# Minibinder variants against DNA-directed RNA polymerase subunit omega

The target is DNA-directed RNA polymerase subunit omega from Planctomycetota.

Target sequence: MYEELKDDALIDKVGGRFKLSTLIQKRLVALMKGAPPLVDLDTKDRIQIVLREIMEDKIYLDLGGNVRTVADRSDQPPPSLSSL

Starting binder sequence: SLADHRRYRQLYRQAKKVNKQHDKALAKYLKAFKDSSPLADRRRARVDKIVAKANRINRKLAVVGGRIRAAAAQ

Predicted complex (target, then binder):
Amino acid sequence: MYEELKDDALIDKVGGRFKLSTLIQKRLVALMKGAPPLVDLDTKDRIQIVLREIMEDKIYLDLGGNVRTVADRSDQPPPSLSSL
Amino acid sequence: SLADHRRYRQLYRQAKKVNKQHDKALAKYLKAFKDSSPLADRRRARVDKIVAKANRINRKLAVVGGRIRAAAAQ
């Protein structure tokens, strides 16, 4: 049992119990498919990795229900270079 | 109105039940995921169904709650 899942602070950070559940599920699939972990944990447990990523604000769920990373949030290229 | 308040309490009880159902289903999914179980996809699908149910209940709560607040504001 992961103690972080009992923590209302984590639910509040993400914006809801069900948003947290969705974020965890989608991020686990991404890690299984080879996405790089965004935290430096000495563990192979992908669930612990995802929970730490949420606690450290490395991932979030956007309005469309997609997992975004800190790189997407803080350093996205201007649209004019990519979307012309 | 008394009917709106009774409906709100009814929906709130339903939401609490679904929260418990969700937490149990999520725990089963996470265990299946950790164990590399072939059931993991089925467990994930069950969590998704419960989330959809919860979203329907929460939308109804928002509607009834809005009516109660509007009536109180006159």

All structures and binding outcomes here are computed predictions, not measurements.

## 1. H22→F

Introducing H22→F into the binder's first helix lowers its predicted affinity, so the starting sequence remains the working design. Histidine lies against target R17, F18 and S21 and hydrogen-bonds to S21. Phenylalanine keeps these neighbours but cannot form the bond, and binder N19 loses contact with target R17. Either loss may contribute.

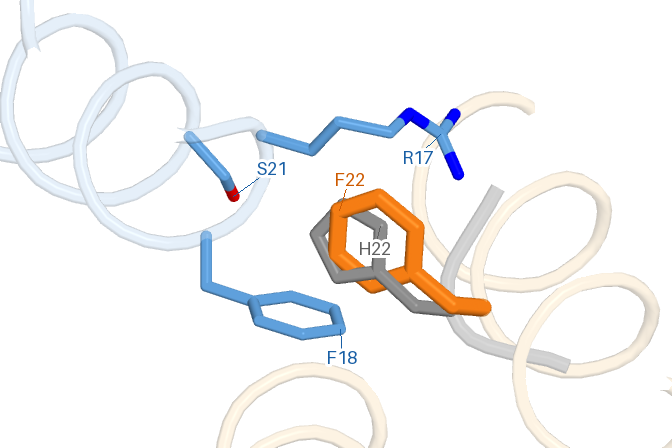
H22→F beside target R17, F18 and S21, with the old side chain gray, the new one orange and target residues blue. Here and below, any dashes link polar atoms that lie close in one sampled model; the discussion ignores those that don't recur across predictions.

## 2. H22→W

With H22→W at the same position, the binder's modelled hold is far looser, and the edit is dropped. Tryptophan preserves the contacts with target R17, F18 and S21, including the hydrogen bond. That bond alone is therefore insufficient, and the larger ring may fit this site poorly.

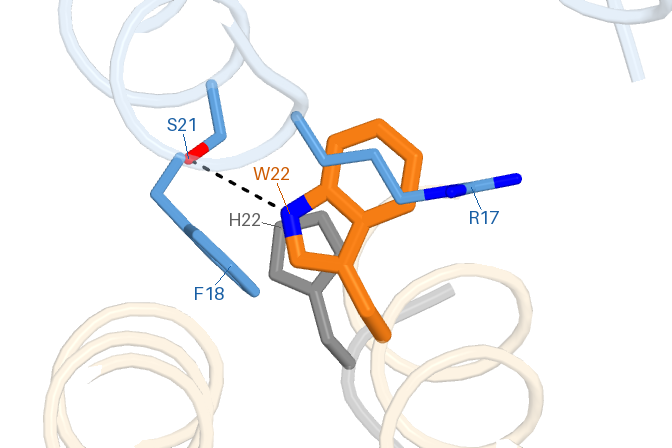
H22→W beside target R17, F18 and S21.

## 3. L30→I

Predicted affinity after L30→I, in the first helix, stands below that of the working design, which keeps leucine. Isoleucine retains leucine's contact with target I47 and also reaches target Y2 and L5. The contacts do not explain the decline, although a β-branched side chain may suit the helix less well.

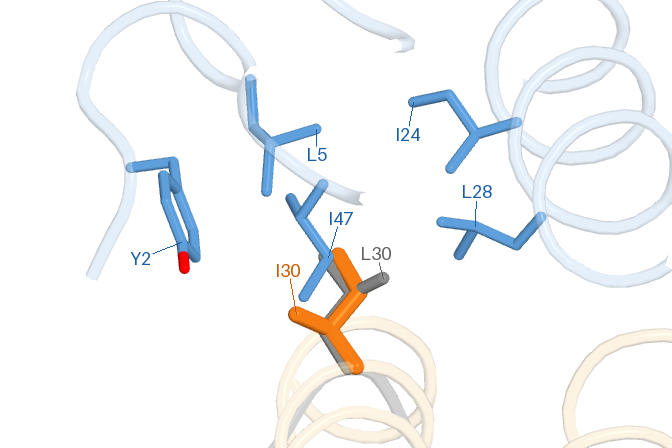
L30→I among target Y2, L5, I24, L28 and I47.

## 4. A54→Y

Introducing A54→Y into the binder's second helix sharply lowers its predicted affinity, and alanine stays. Both side chains rest against target F18, so tyrosine adds bulk without gaining a partner. There may be too little room here for another aromatic ring.

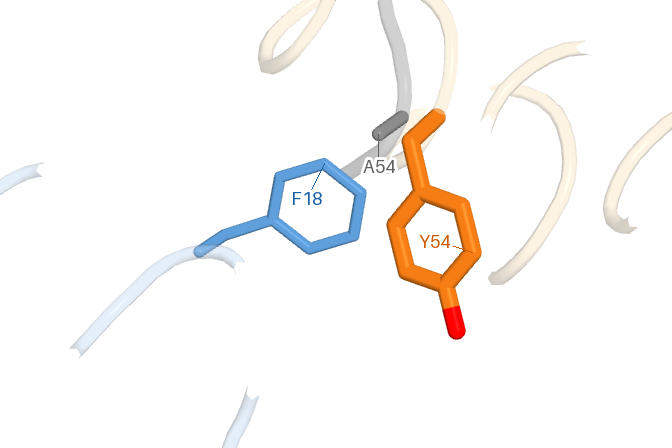
A54→Y next to target F18.

## 5. V51→T

The edit V51→T, in the second helix, leaves the modelled hold about the same and is not carried forward. Threonine resembles valine in shape and likewise touches target F18, which may be why its hydroxyl is tolerated. Binder H22 loses its packing against target S21 without evident cost.

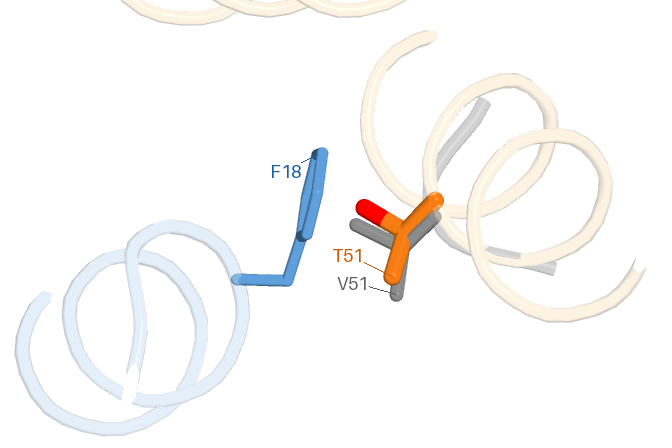
V51→T next to target F18.

## 6. Y29→Q

After Y29→Q in the first helix, computed affinity falls below that of the working design, so tyrosine remains. Tyrosine lies against target Q25 and L28. Glutamine still touches Q25 and adds a hydrogen bond to it, but gives up L28. The polar bond apparently does not compensate for the ring's broad surface.

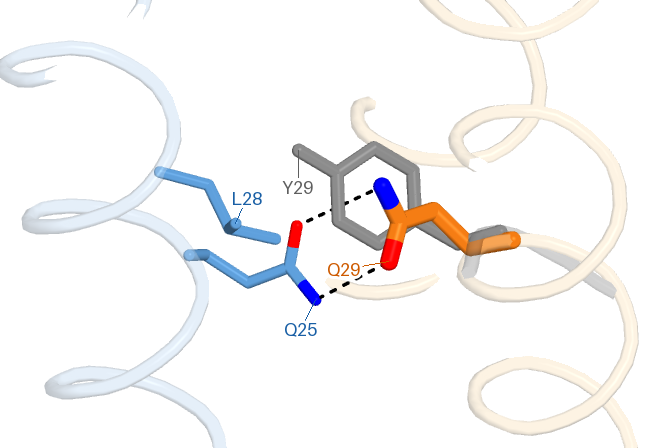
Y29→Q with target Q25 and L28.

## 7. D23→Y

Placing D23→Y in the first helix reduces predicted affinity, and the edit is set aside. Aspartate forms a salt bridge with target R17, whereas tyrosine meets target L5 and K6 instead. Binder H22 also loses its packing against target S21. The charge pair seems to be worth more than the new contacts.

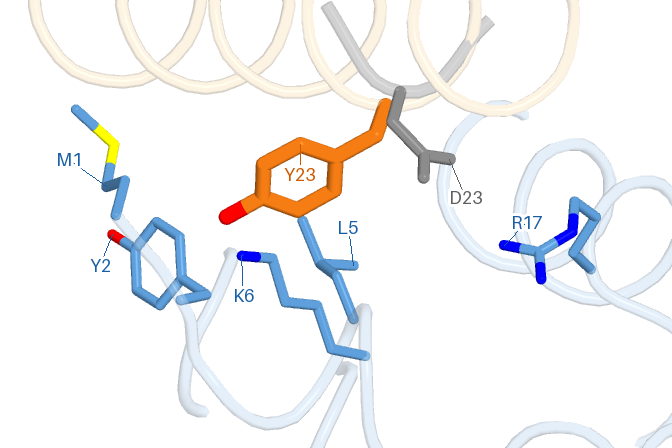
D23→Y with target M1, Y2, L5, K6 and R17.

## 8. D48→Q

With D48→Q in the second helix, the modelled hold is tighter, and this variant becomes the working design. Aspartate and glutamine both only graze target Q25, so direct contacts do not account for the gain. Removing a negative charge may help, as may glutamine's greater tendency to form helices.

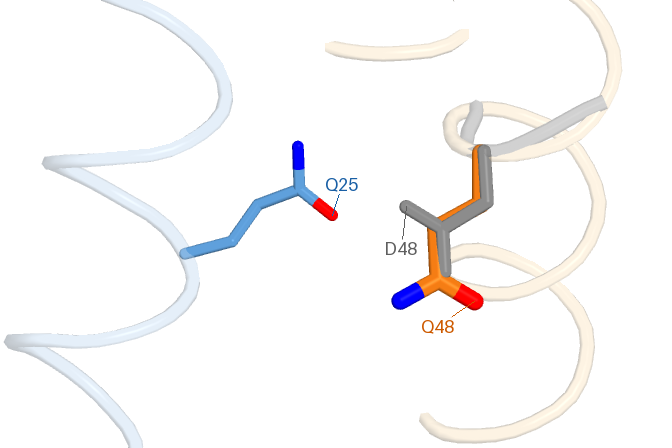
D48→Q near target Q25.

## 9. N58→R

Predicted affinity after N58→R, in the second helix, stands roughly level with that of the working design, which keeps asparagine. Arginine settles against target F18, which asparagine only brushes. The cost of ordering a long, flexible side chain may offset the added contact.

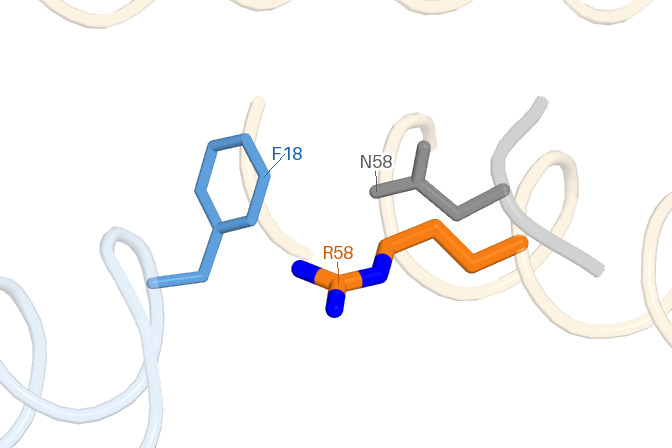
N58→R near target F18.

## 10. H22→F

Introducing H22→F into the binder that now carries Q48 lowers its predicted affinity, and histidine is retained. The hydrogen bond to target S21 again disappears, as does the contact between binder N19 and target R17. Binder L26 and Y29 gain contacts with target S21 and L28, respectively, but these apparently do not compensate.

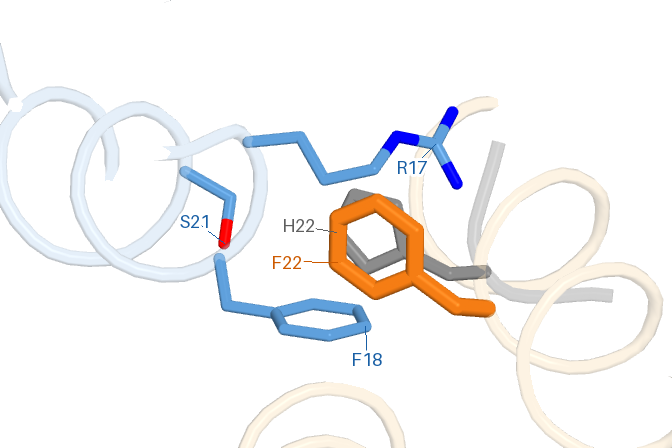
H22→F with target R17, F18 and S21.

## 11. H22→E

The edit H22→E makes the modelled hold far looser and is discarded. Histidine has a defined place against target R17, F18 and S21, but the glutamate variant cannot be positioned reliably, so its contacts are unknown. A carboxylate may be poorly suited beside the nonpolar ring of F18, despite the nearby arginine.

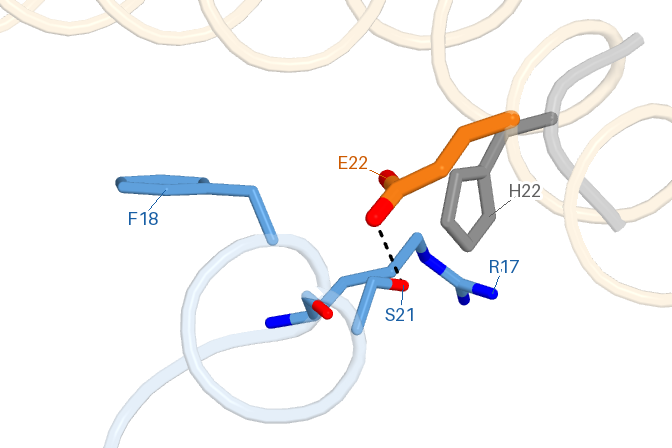
H22→E with target R17, F18 and S21.

## 12. A54→G

After A54→G in the second helix, computed affinity stands above that of the working design, and G54 is carried forward with Q48. Alanine presses against target F18, while glycine hardly reaches it, and binder N19 gains a hydrogen bond to target R17. Together with the tyrosine result, this suggests that less bulk here lets the binder seat better around F18.

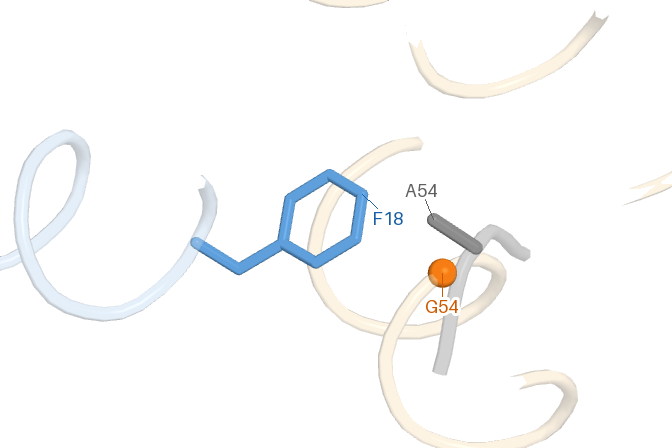
A54→G next to target F18.

## 13. L30→P

Introducing L30→P into the first helix greatly lowers predicted affinity, so leucine stays. Its contact with target I47 vanishes, and proline finds no stable partner. Contacts shift elsewhere too: binder Y29 and F33 lose target Q25 and R46, respectively, while binder V18 and L26 reach target F18 and L5. Proline lacks a backbone amide hydrogen and probably distorts the helix.

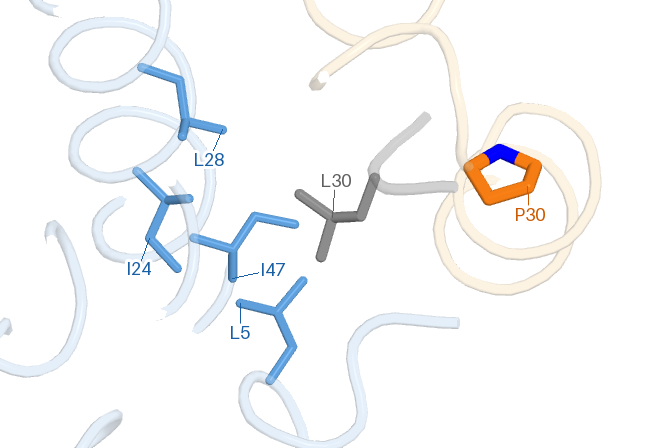
L30→P among target L5, I24, L28 and I47.

## 14. V47→P

With V47→P in the second helix, the modelled hold is much looser, and the working design is unchanged. Valine sits against target Q25, which proline only skims. Binder R44 also loses its hydrogen bond and packing with Q25, although binder L26 gains contact there. Disruption of the helix is again a plausible cause.

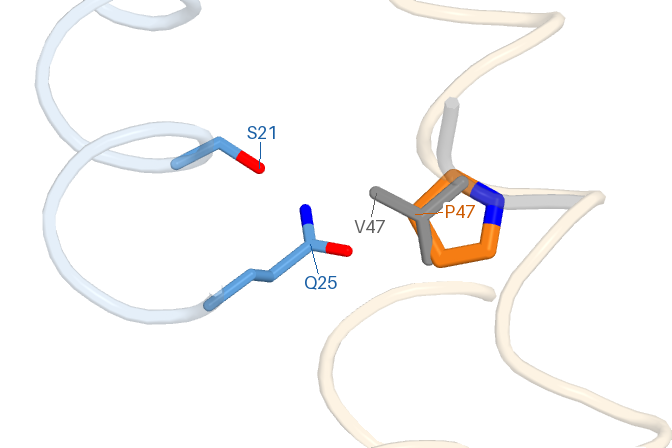
V47→P near target S21 and Q25.

## 15. H22→F

Predicted affinity after H22→F, now alongside Q48 and G54, stands far below that of the working design, which keeps histidine. Beyond the hydrogen bond to target S21, the design loses those from binder N19 to target R17 and from binder R44 to target Q25. These wider losses may explain the larger penalty, despite new packing by binder L26, Y29 and R44.

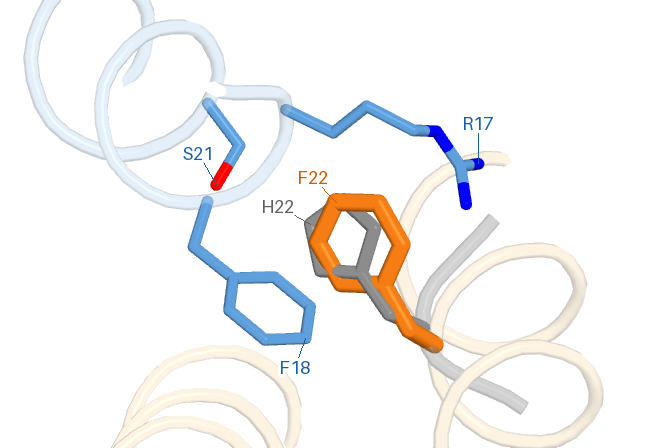
H22→F alongside target R17, F18 and S21.

## 16. F33→H

Introducing F33→H into the first helix roughly preserves predicted affinity, and the edit is not adopted. Phenylalanine contacts target L28, M32, R46 and I47. Histidine keeps all but R46, while binder Y29 gains contact with target L28. A smaller, more polar ring seems adequate for this largely hydrophobic patch.

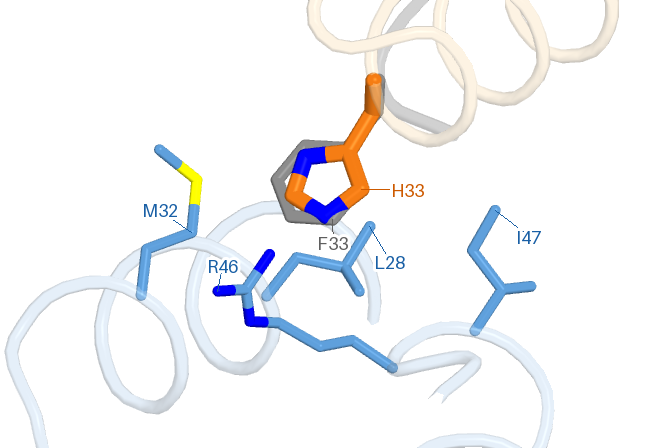
F33→H among target L28, M32, R46 and I47.

## 17. Q21→R

The edit Q21→R, in the binder's first helix, leaves the modelled hold neither clearly tighter nor looser, and glutamine remains. Neither side chain makes a lasting contact with the target, which probably explains why the added charge matters little.

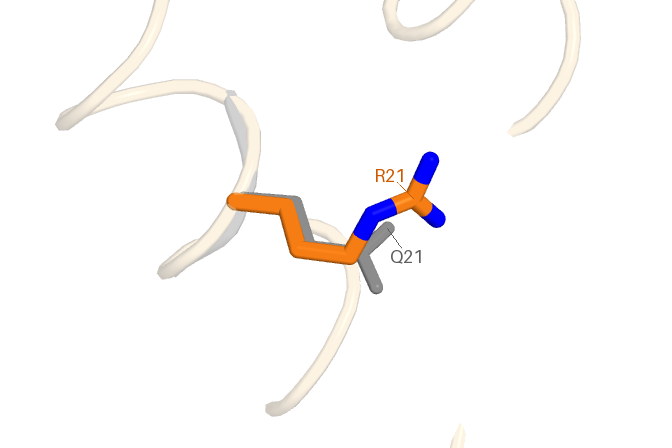
Q21→R, with no target residue close enough to be drawn.

## The final design and what the target favors

The best design overall carries D48→Q and A54→G. Its interface is modelled with confidence, and its predicted binding is far better than that of the start.

Final binder sequence: SLADHRRYRQLYRQAKKVNKQHDKALAKYLKAFKDSSPLADRRRARVQKIVAKGNRINRKLAVVGGRIRAAAAQ

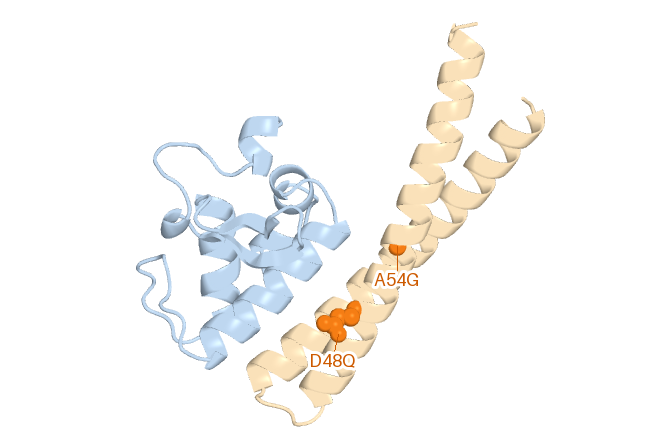
The whole final complex, with the target pale blue, the binder pale orange and side chains that differ from the start as orange spheres.

Around target R17, F18 and S21, the predictions favor histidine at binder position 22, a compact ring that both packs and hydrogen-bonds. Target R17 is further engaged by a hydrogen bond from binder N19 and a salt bridge from binder D23. Binder V51 and N55 lie against target F18, with threonine tolerated at 51, while position 54 does best with glycine.

Further along, target Q25 meets binder Y29, R44 and V47, and the predictions prefer tyrosine to glutamine at 29 and glutamine to aspartate at nearby 48. The hydrophobic patch of target L28, M32 and I47 suits leucine at binder position 30 and a ring at 33, flanked by a salt bridge from binder K34 to target D45.

The predictions disfavor phenylalanine, tryptophan or glutamate at binder position 22, tyrosine in place of the acid at 23, isoleucine at 30, bulk at 54, and proline within the helices at 30 or 47. Added contacts alone do not reliably improve predicted binding.